The target is a bacterial polymerase nucleotidyl transferase domain-containing protein.

Target sequence: MDKGLRGEPVIKEFKRRIEHRFPGELVRLLMFGSHARGEATADSDIDLLAVIRSEDWRRGDDIRDIGYELEIEHGLVLSTQVMSQQQYNGRKASGSTFLANVEREGIAV

Starting nanobody, numbered sequentially along the chain: EVQLLESGGGLVQAGDSLRLSCAASGRTFNLKLMGWFRQAPGKEREFVAAIFLKSGRTYYADSVKGRFTISRDNAKNTVYLQMNSLKPEDTAIYYCAAGDAPPGGRYSVEERFHYWGQGTQVTVSS

Structure prediction before any mutation:
Amino acid sequence: MDKGLRGEPVIKEFKRRIEHRFPGELVRLLMFGSHARGEATADSDIDLLAVIRSEDWRRGDDIRDIGYELEIEHGLVLSTQVMSQQQYNGRKASGSTFLANVEREGIAV
Amino acid sequence: EVQLLESGGGLVQAGDSLRLSCAASGRTFNLKLMGWFRQAPGKEREFVAAIFLKSGRTYYADSVKGRFTISRDNAKNTVYLQMNSLKPEDTAIYYCAAGDAPPGGRYSVEERFHYWGQGTQVTVSS
């Protein structure tokens, strides 16, 4: 009974580690790309957007480092983009096609 | 631009303990991961243990879990491998390795390490 590598357990653990290390920091975590569209294969990256409160780029690196740990532990690729809430709102207001696509197809996780 | 210097290898008897050290020097400020690999005569190099320098999370090969412990001293840019309950099959050259940035895409554990030491011999007699 091989459940295989599943995005949901890894995404859940990613969220848990972020919340544990940086309480209150994570505003939203969104899955997008092929997994969100229902088109994923076994080789598909897990595409995530983390929206955080901090404006400090080093906190963004901390978040991405958690993703790298999970990639090693599980043998998969987590493609994590990190934005502050202020960056998210500003890019959305200026018409980012990337964020329009994420909002159209993305799944809050 | 990162140099790794292993020490602590030697000849011991089965059941003994041994502690390896690896000191990193040079451009160490971007290092994220350090670890140990080993290569026995006539065998491929295999992963032993790794530690993420910022979080302190550790990973072990199944063959050494419960016997080996990797740890770090970030002030000295040094990692250690405490090897307990040594067996003759642990005989190998032990290499320290380090990685400074994860590359994109799919990678084996070994491909995440970009800098390698010269190795230190550990020999476990029965």
């Amino acid at each position: 009974m091989d459940k295989g590598l599943r995005g949901e357990p890894v995404i859940k653990e990613f969220k848990r580690r972020i919340e544990h290390r940086f309480p209150g920091e994570l505003v939203r975590l969104l899955m997008f790309g092929s997994h969100a569209r229902g088109e994923a294969t076994a080789d598909s990256d897990i595409d995530l957007l983390a929206v955080i409160r901090s404006e400090d780029w080093r906190r963004g690196d901390d978040i991405r480092d958690i993703g790298y740990e999970l990639e090693i532990e599980h043998g998969l690729v987590l493609s994590t983009q990190v934005m502050s809430q202020q960056q998210y709102n500003g890019r959305k207001a200026s018409g980012s096609t990337f964020l329009a696509n994420v909002e159209r197809e993305g799944i809050a996780v | 631009e990162v140099q790794l210097l292993e020490s602590g290898g030697g000849l011991v008897q089965a059941g003994d303990s041994l502690r390896l050290s690896c000191a990193a020097s040079g451009r160490t400020f971007n290092l994220k991961l350090m670890g140990w690999f080993r290569q026995a005569p006539g065998k491929e190099r295999e992963f032993v243990a790794a530690i993420f320098l910022k979080s302190g999370r550790t990973y072990y090969a199944d063959s050494v879990k419960g016997r080996f412990t990797i740890s770090r001293d970030n002030a000295k840019n040094t990692v250690y491998l405490q090897m307990n309950s040594l067996k003759p099959e642990d005989t190998a050259i032990y290499y320290c390795a380090a990685g400074d940035a994860p590359p994109g895409g799919r990678y084996s554990v070994e491909e995440r390490f970009h800098y390698w030491g010269q190795g230190t011999q550990v020999t476990v007699s029965s």

All structures here are models, and every effect on binding is a prediction drawn from them rather than a measurement.

The first variant changes the binder's serine 55 to threonine in CDR2 and tyrosine 107 to lysine in CDR3. Neither has contacts to assign, since the starting design has no reliable pose. The pair is expected to enhance affinity, and this variant becomes the reference. Thr55 hydrogen-bonds to the target's Glu69 and rests against it, while Lys107 finds no lasting partner. Threonine's added methyl may help seat the hydroxyl, though either substitution could be responsible.

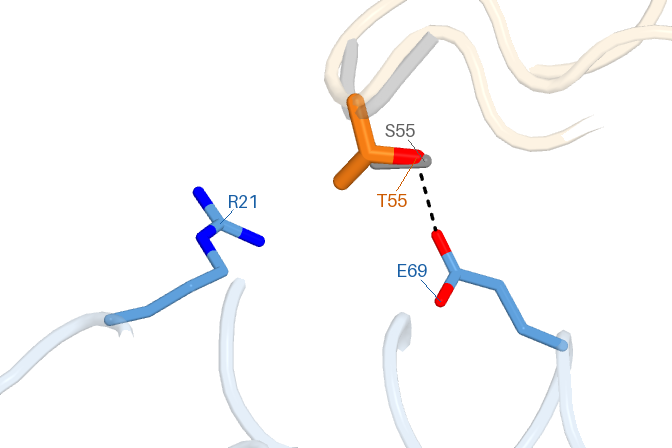
Serine 55 to threonine near the target's Arg21 and Glu69, with the old side chain gray, the new one orange and target residues blue. The close-ups each come from a single predicted structure, whose polar contacts are dashed; only those that persist from model to model count as bonds in the text.

Next come tyrosine 59 to serine and proline 102 to tyrosine. In the reference, Tyr59 lies against the target's Ile72 and Glu73, hydrogen-bonding to the latter, and Pro102 meets the target's Tyr68. Computed binding goes down, and no dependable pose remains. Serine keeps a hydroxyl but probably lacks the reach and surface of the ring.

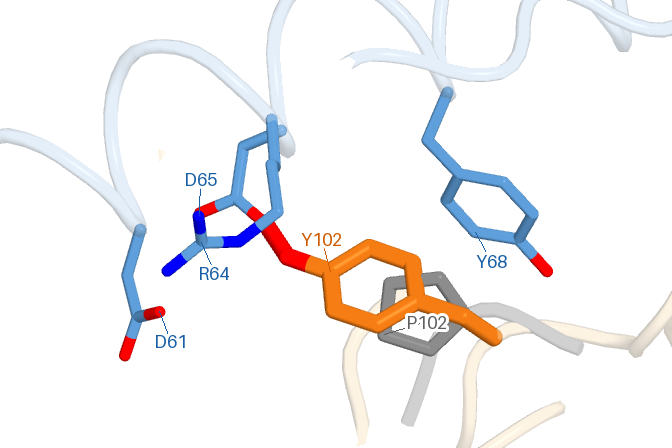
Proline 102 to tyrosine, with the target's Asp61, Arg64, Asp65 and Tyr68.

Another variant combines phenylalanine 52 to lysine, proline 102 to methionine, proline 103 to tryptophan and arginine 112 to isoleucine. All four original residues touch the target's Tyr68. Phe52 also covers Glu69 and Ile72, while Arg112 contacts Ile72 and forms a salt bridge with Glu71. The variant ranks far lower and cannot be placed reliably. Losing an aromatic contact, an ion pair and two loop-stiffening prolines offers several possible causes.

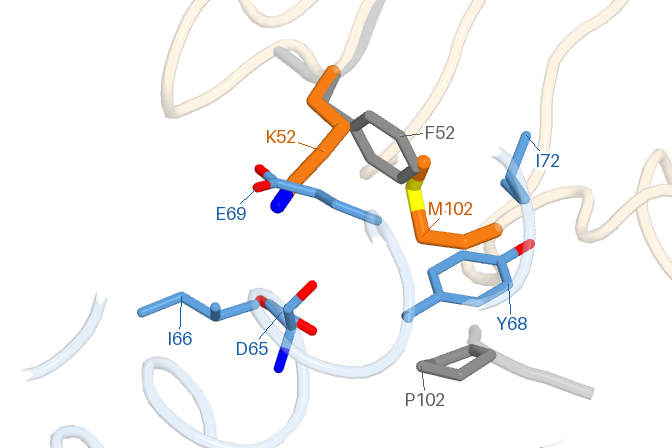
Proline 102 to methionine and phenylalanine 52 to lysine, overlaid on the reference pose near the target's Asp65, Tyr68, Glu69 and Ile72.

Arginine 57 to asparagine is then paired with alanine 101 to phenylalanine. Arg57, in CDR2, forms a salt bridge with the target's Glu69 but also sits near the like charges of Arg16 and Arg17. Ala101, in CDR3, only grazes the target's Tyr68. The predicted effect is negative, and the pose becomes uncertain. In this setting, relief from repulsion may not repay the lost salt bridge.

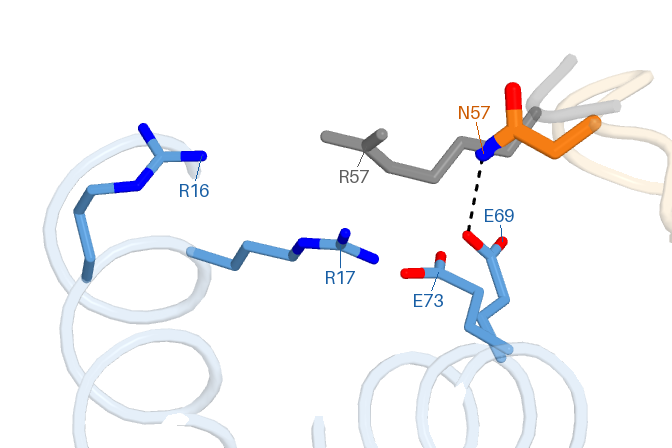
Arginine 57 to asparagine among the target's Arg16, Arg17, Glu69 and Glu73.

The following variant takes leucine 33 to methionine, phenylalanine 52 to methionine, tyrosine 59 to phenylalanine and arginine 106 to asparagine. Leu33, in CDR1, brushes the target's Tyr68 and Ile72, and Phe52 and Tyr59 lie along that same helix. Arg106 contacts the target's Asp43 and Val77, hydrogen-bonding to the Asp43 backbone. Computed binding goes down sharply, without a credible pose. Removing the ring at 52 and the hydroxyl at 59 plausibly weakens the hold on the helix, but neither is tested alone.

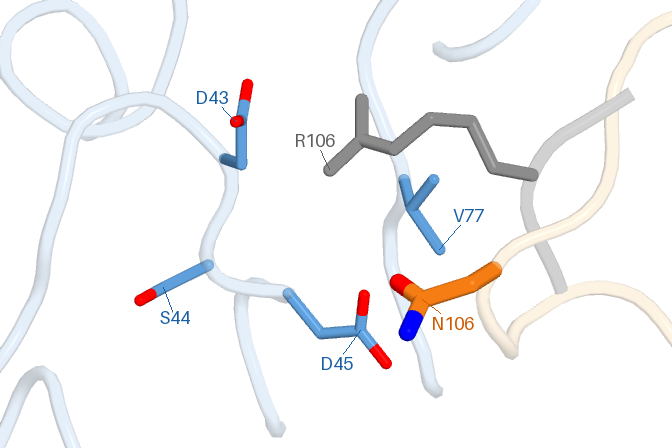
Arginine 106 to asparagine beside the target's Asp43, Ser44, Asp45 and Val77.

Arginine 57 to asparagine and alanine 101 to phenylalanine return, now with arginine 106 to alanine and serine 108 to threonine. This gives up the arginines' bonds to the target's Glu69 and Asp43, whereas Ser108 has no steady contact to lose. The combination is predicted to boost binding and becomes the reference.

The pose shifts. Asn57 hydrogen-bonds to the target's Glu69 without bringing a positive charge near Arg16 and Arg17, and Phe101 packs against Tyr68. Ala106 and Thr108 lightly touch the target's Val77. Elsewhere in the binder, Tyr59 gains a hydrogen bond to Glu69, Phe47 reaches Ile72, Pro103 leaves Tyr68, and Lys54 approaches the like-charged Arg21. Since the substitutions at 57 and 101 rank lower as a pair, the difference lies with 106, 108 or both, perhaps because they permit the new seating.

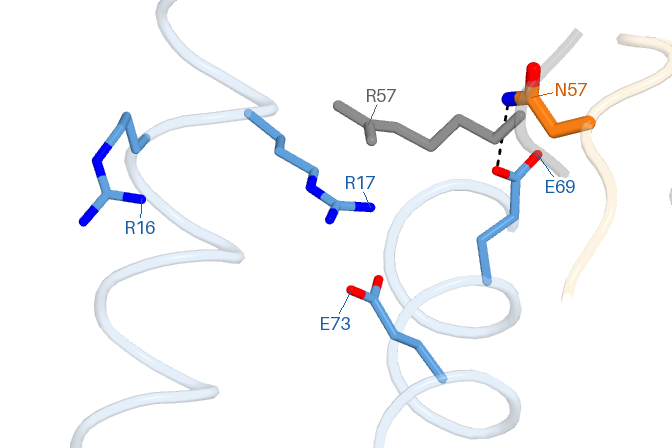
Arginine 57 to asparagine, shown with the target's Arg16, Arg17, Glu69 and Glu73.

On this background, phenylalanine 52 to leucine accompanies threonine 108 to asparagine. Phe52 spans the target's Tyr68, Glu69 and Ile72, while Thr108 skims Val77. These substitutions are expected to reduce affinity greatly, and the model settles on no pose. Leucine preserves hydrophobicity, so the broad, flat shape of phenylalanine may be what matters, although Asn108 could share the blame.

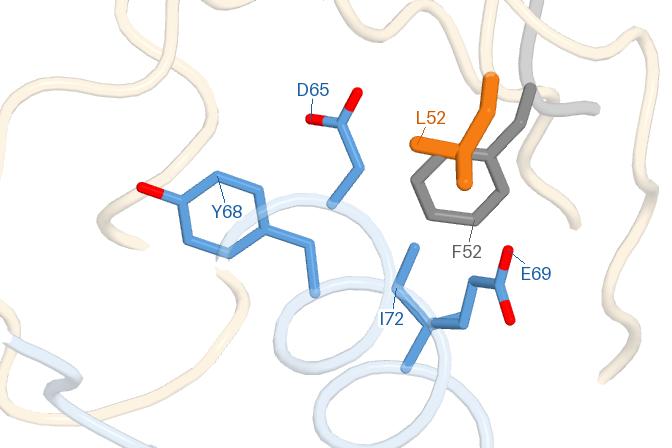
Phenylalanine 52 to leucine facing the target's Asp65, Tyr68, Glu69 and Ile72.

Leucine 33 to valine and phenylalanine 113 to tyrosine alter two residues that both rest on the target's Ile72. The variant ranks higher and takes over as the reference. Val33 keeps that contact, while Tyr113 retains it only faintly. The binder's Lys32 and Phe52 now meet the target's Asp65, and Lys54 forms a salt bridge with it, as Phe47 leaves Ile72. A smaller residue at 33 may let the loops settle toward this acidic part of the helix, though its contribution is not isolated.

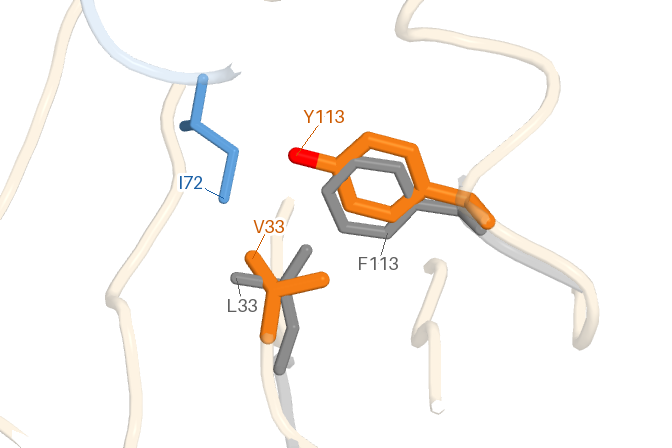
Phenylalanine 113 to tyrosine and leucine 33 to valine around the target's Ile72.

The next set is asparagine 30 to serine, phenylalanine 101 to methionine, proline 102 to arginine and alanine 106 to glycine. Phe101 leans on the target's Tyr68, Ala106 grazes Asp45, Val77 and Ser79, and the other two have no persistent contacts. The predicted effect is strongly negative, with no trustworthy pose. Besides losing a ring, CDR3 may become too flexible when a proline leaves and a glycine enters.

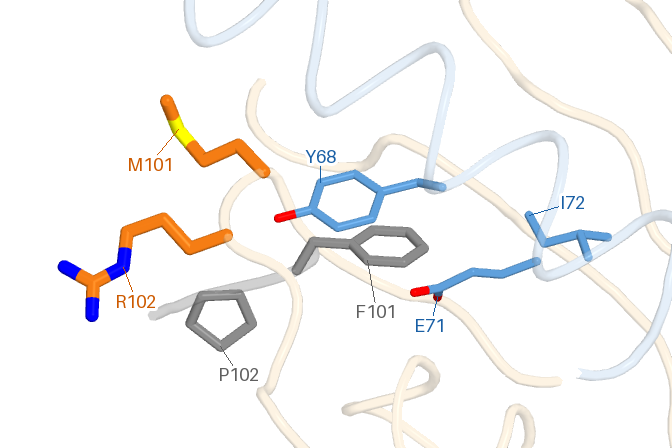
Phenylalanine 101 to methionine and proline 102 to arginine, overlaid on the reference pose near the target's Tyr68, Glu71 and Ile72.

Threonine 55 to aspartate and tyrosine 59 to asparagine replace two hydrogen-bond partners of the target's Glu69. Tyr59 also covers Ile72 and Glu73. The variant ranks much lower, and its placement is unresolved. Aspartate would put a negative charge beside a carboxylate, and asparagine is probably too short to cover the surface that tyrosine does.

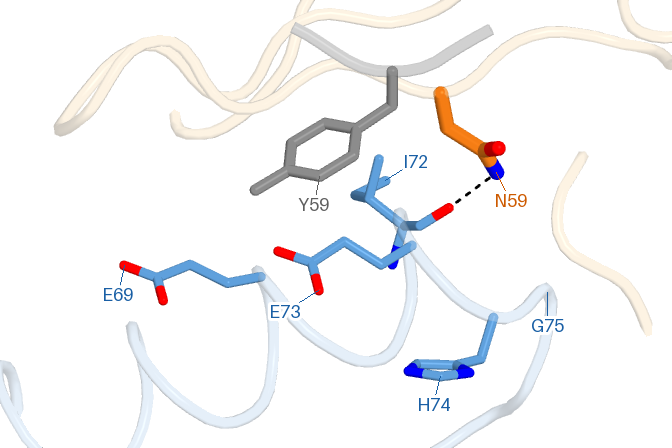
Tyrosine 59 to asparagine with the target's Glu69, Ile72, Glu73, His74 and Gly75.

Phenylalanine 101 to methionine is tried again, this time with alanine 106 to tyrosine. The former removes the ring lying on the target's Tyr68, and the latter enlarges a residue at the fringe of Asp45, Val77 and Ser79. Together they are predicted to diminish binding, although a pose survives. Met101 contacts Tyr68 and Ile72, with its backbone hydrogen-bonding to Tyr68, while Tyr106 touches no more than alanine does. The new contacts do not explain the decline, though aromatic packing at 101 may be hard to replace.

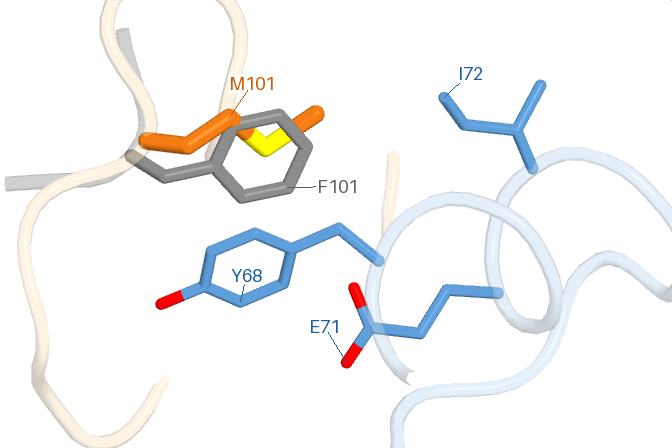
Phenylalanine 101 to methionine beside the target's Tyr68, Glu71 and Ile72.

Asparagine 30 to serine and proline 103 to asparagine involve residues that do not consistently touch the target. Computed binding goes down. Neither replacement finds a partner, and the binder's Arg112 gains a backbone hydrogen bond with the target's Tyr68. The contacts leave the result unexplained, but Pro103 may help shape CDR3.

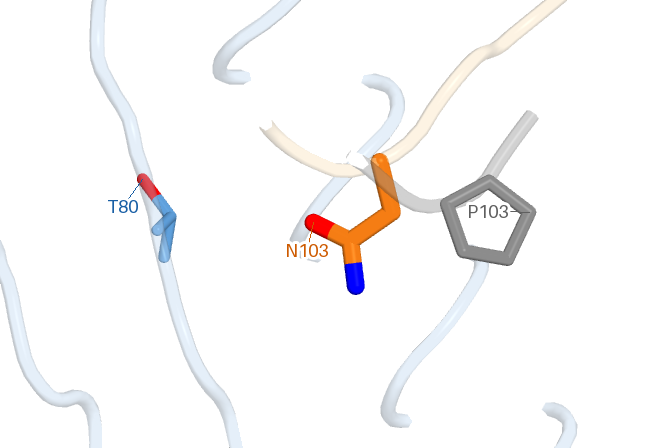
Proline 103 to asparagine, with the target's Thr80.

In CDR2, phenylalanine 52 to arginine is joined by lysine 54 to arginine. Phe52 lies over the target's Asp65, Tyr68 and Glu69, and Lys54 forms salt bridges with Asp62 and Asp65, close to Arg21. A large reduction in affinity is expected, and no convincing pose emerges. Even on an acidic helix, positive charge appears a poor substitute for the ring, and a bulkier cation at 54 may also fit badly beside Arg21.

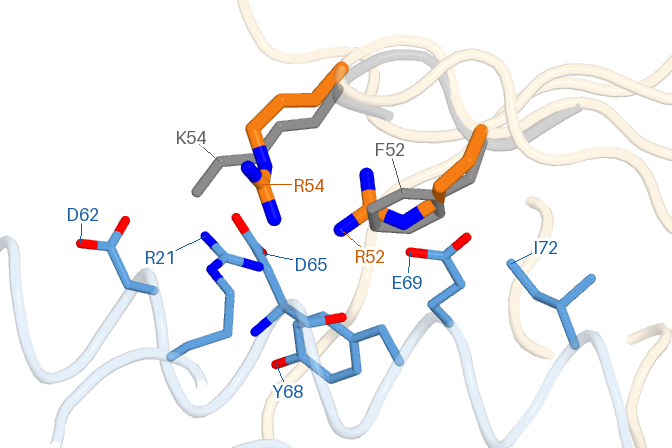
Lysine 54 to arginine and phenylalanine 52 to arginine, overlaid on the reference pose near the target's Arg21, Asp62, Asp65, Tyr68 and Glu69.

A further variant carries asparagine 57 to glutamine, tyrosine 59 to isoleucine, valine 109 to isoleucine and tyrosine 113 to phenylalanine. Asn57 and Tyr59 hydrogen-bond to the target's Glu69. Val109 nestles against Glu71, Ile72, Gly75 and Leu76, where the helix gives way to a loop, and Tyr113 brushes Ile72. Computed binding goes down steeply, and the pose is no longer defined. Isoleucine at 59 cannot supply the hydrogen bond, and the longer side chains at 57 and 109 may overshoot their sites.

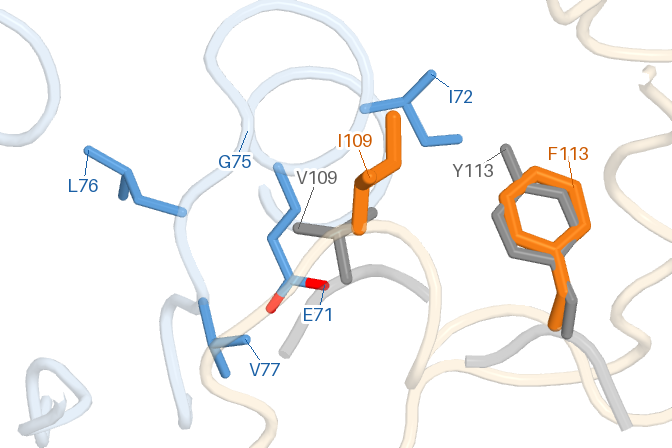
Valine 109 to isoleucine and tyrosine 113 to phenylalanine, overlaid on the reference pose by the target's Glu71, Ile72, Gly75, Leu76 and Val77.

Proline 102 to serine and glycine 104 to glutamate change two CDR3 residues with no steady target contact. The predicted effect is positive, making this the new reference. Both replacements stay clear of the target, but the binder's Phe101 now reaches Ile72 and Lys107 forms a salt bridge with Asp45. The binder's Lys32 and Arg112 lose packing against Asp65 and Tyr68, respectively. The benefit is probably indirect, arising from a loop that presents its other side chains differently.

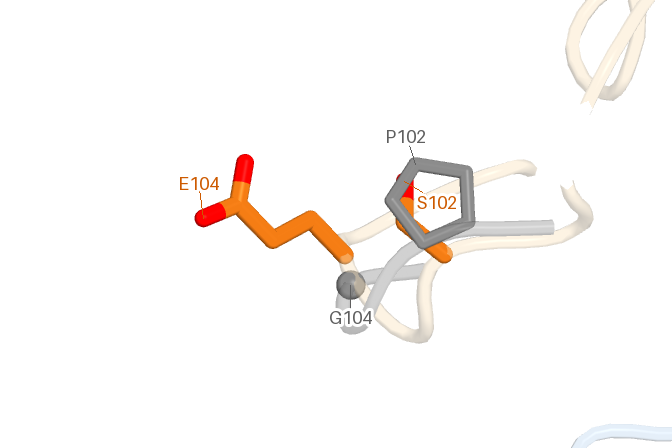
Proline 102 to serine and glycine 104 to glutamate, with no target residue near enough to draw.

Phenylalanine 101 to proline is then combined with alanine 106 to tyrosine. Phe101 covers the target's Tyr68 and Ile72, and Ala106 just reaches Asp45 and Val77. The pair is predicted to diminish binding severely, leaving no reliable pose. Tyr106 is compatible with a pose in the earlier Met101 variant, so suspicion falls on proline, which both removes the aromatic ring and constrains the backbone.

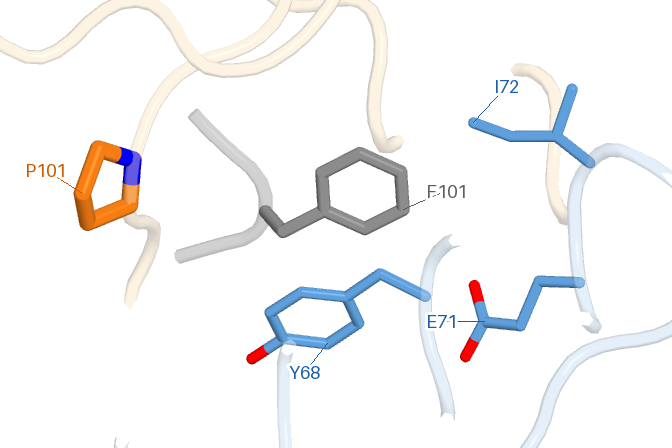
Phenylalanine 101 to proline, overlaid on the reference pose near the target's Tyr68, Glu71 and Ile72.

The best design overall is the reference that gains Ser102 and Glu104. It also retains Val33, Thr55, Asn57, Phe101, Ala106, Lys107, Thr108 and Tyr113. It ranks far higher than the start, and its interface is predicted with confidence.

Final sequence: EVQLLESGGGLVQAGDSLRLSCAASGRTFNLKVMGWFRQAPGKEREFVAAIFLKTGNTYYADSVKGRFTISRDNAKNTVYLQMNSLKPEDTAIYYCAAGDFSPEGAKTVEERYHYWGQGTQVTVSS

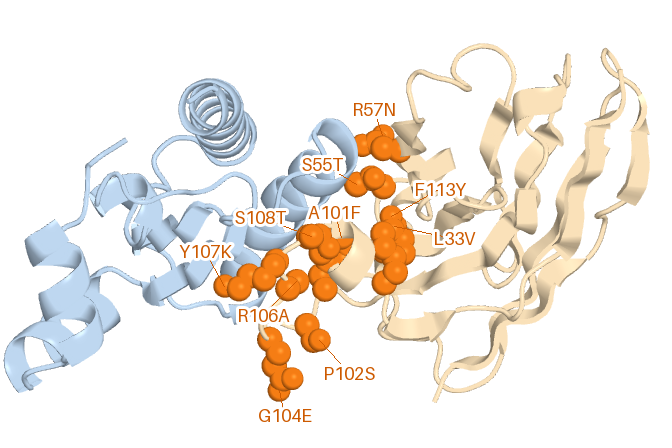
The final complex, with the target pale blue, the binder pale orange and side chains that differ from the start as orange spheres.

The predictions favor a binder that covers the target's Tyr68 and Ile72 with nonpolar side chains and satisfies the surrounding carboxylates. The binder's Phe52 and Phe101 supply aromatic surface, Val33 fits against Ile72, and Val109 sits by Gly75 and Leu76. The target's Glu69 is best served here by neutral hydrogen-bond donors, namely Thr55, Asn57 and Tyr59, whose ring also covers Ile72 and Glu73. Positive charges belong around this core, with the binder's Lys32 facing Asp65, Lys54 facing Asp62 and Asp65, Lys107 facing Asp45 and Arg112 facing Glu71.

Every variant that replaces Phe52, Tyr59 or Phe101 ranks lower, always alongside other substitutions, so these rings are best kept. The models also discourage an acidic residue next to Glu69 and give no support for added bulk at 106. CDR3 positions 102 to 104 deserve care, since substitutions there appear to move predicted binding in either direction without touching the target.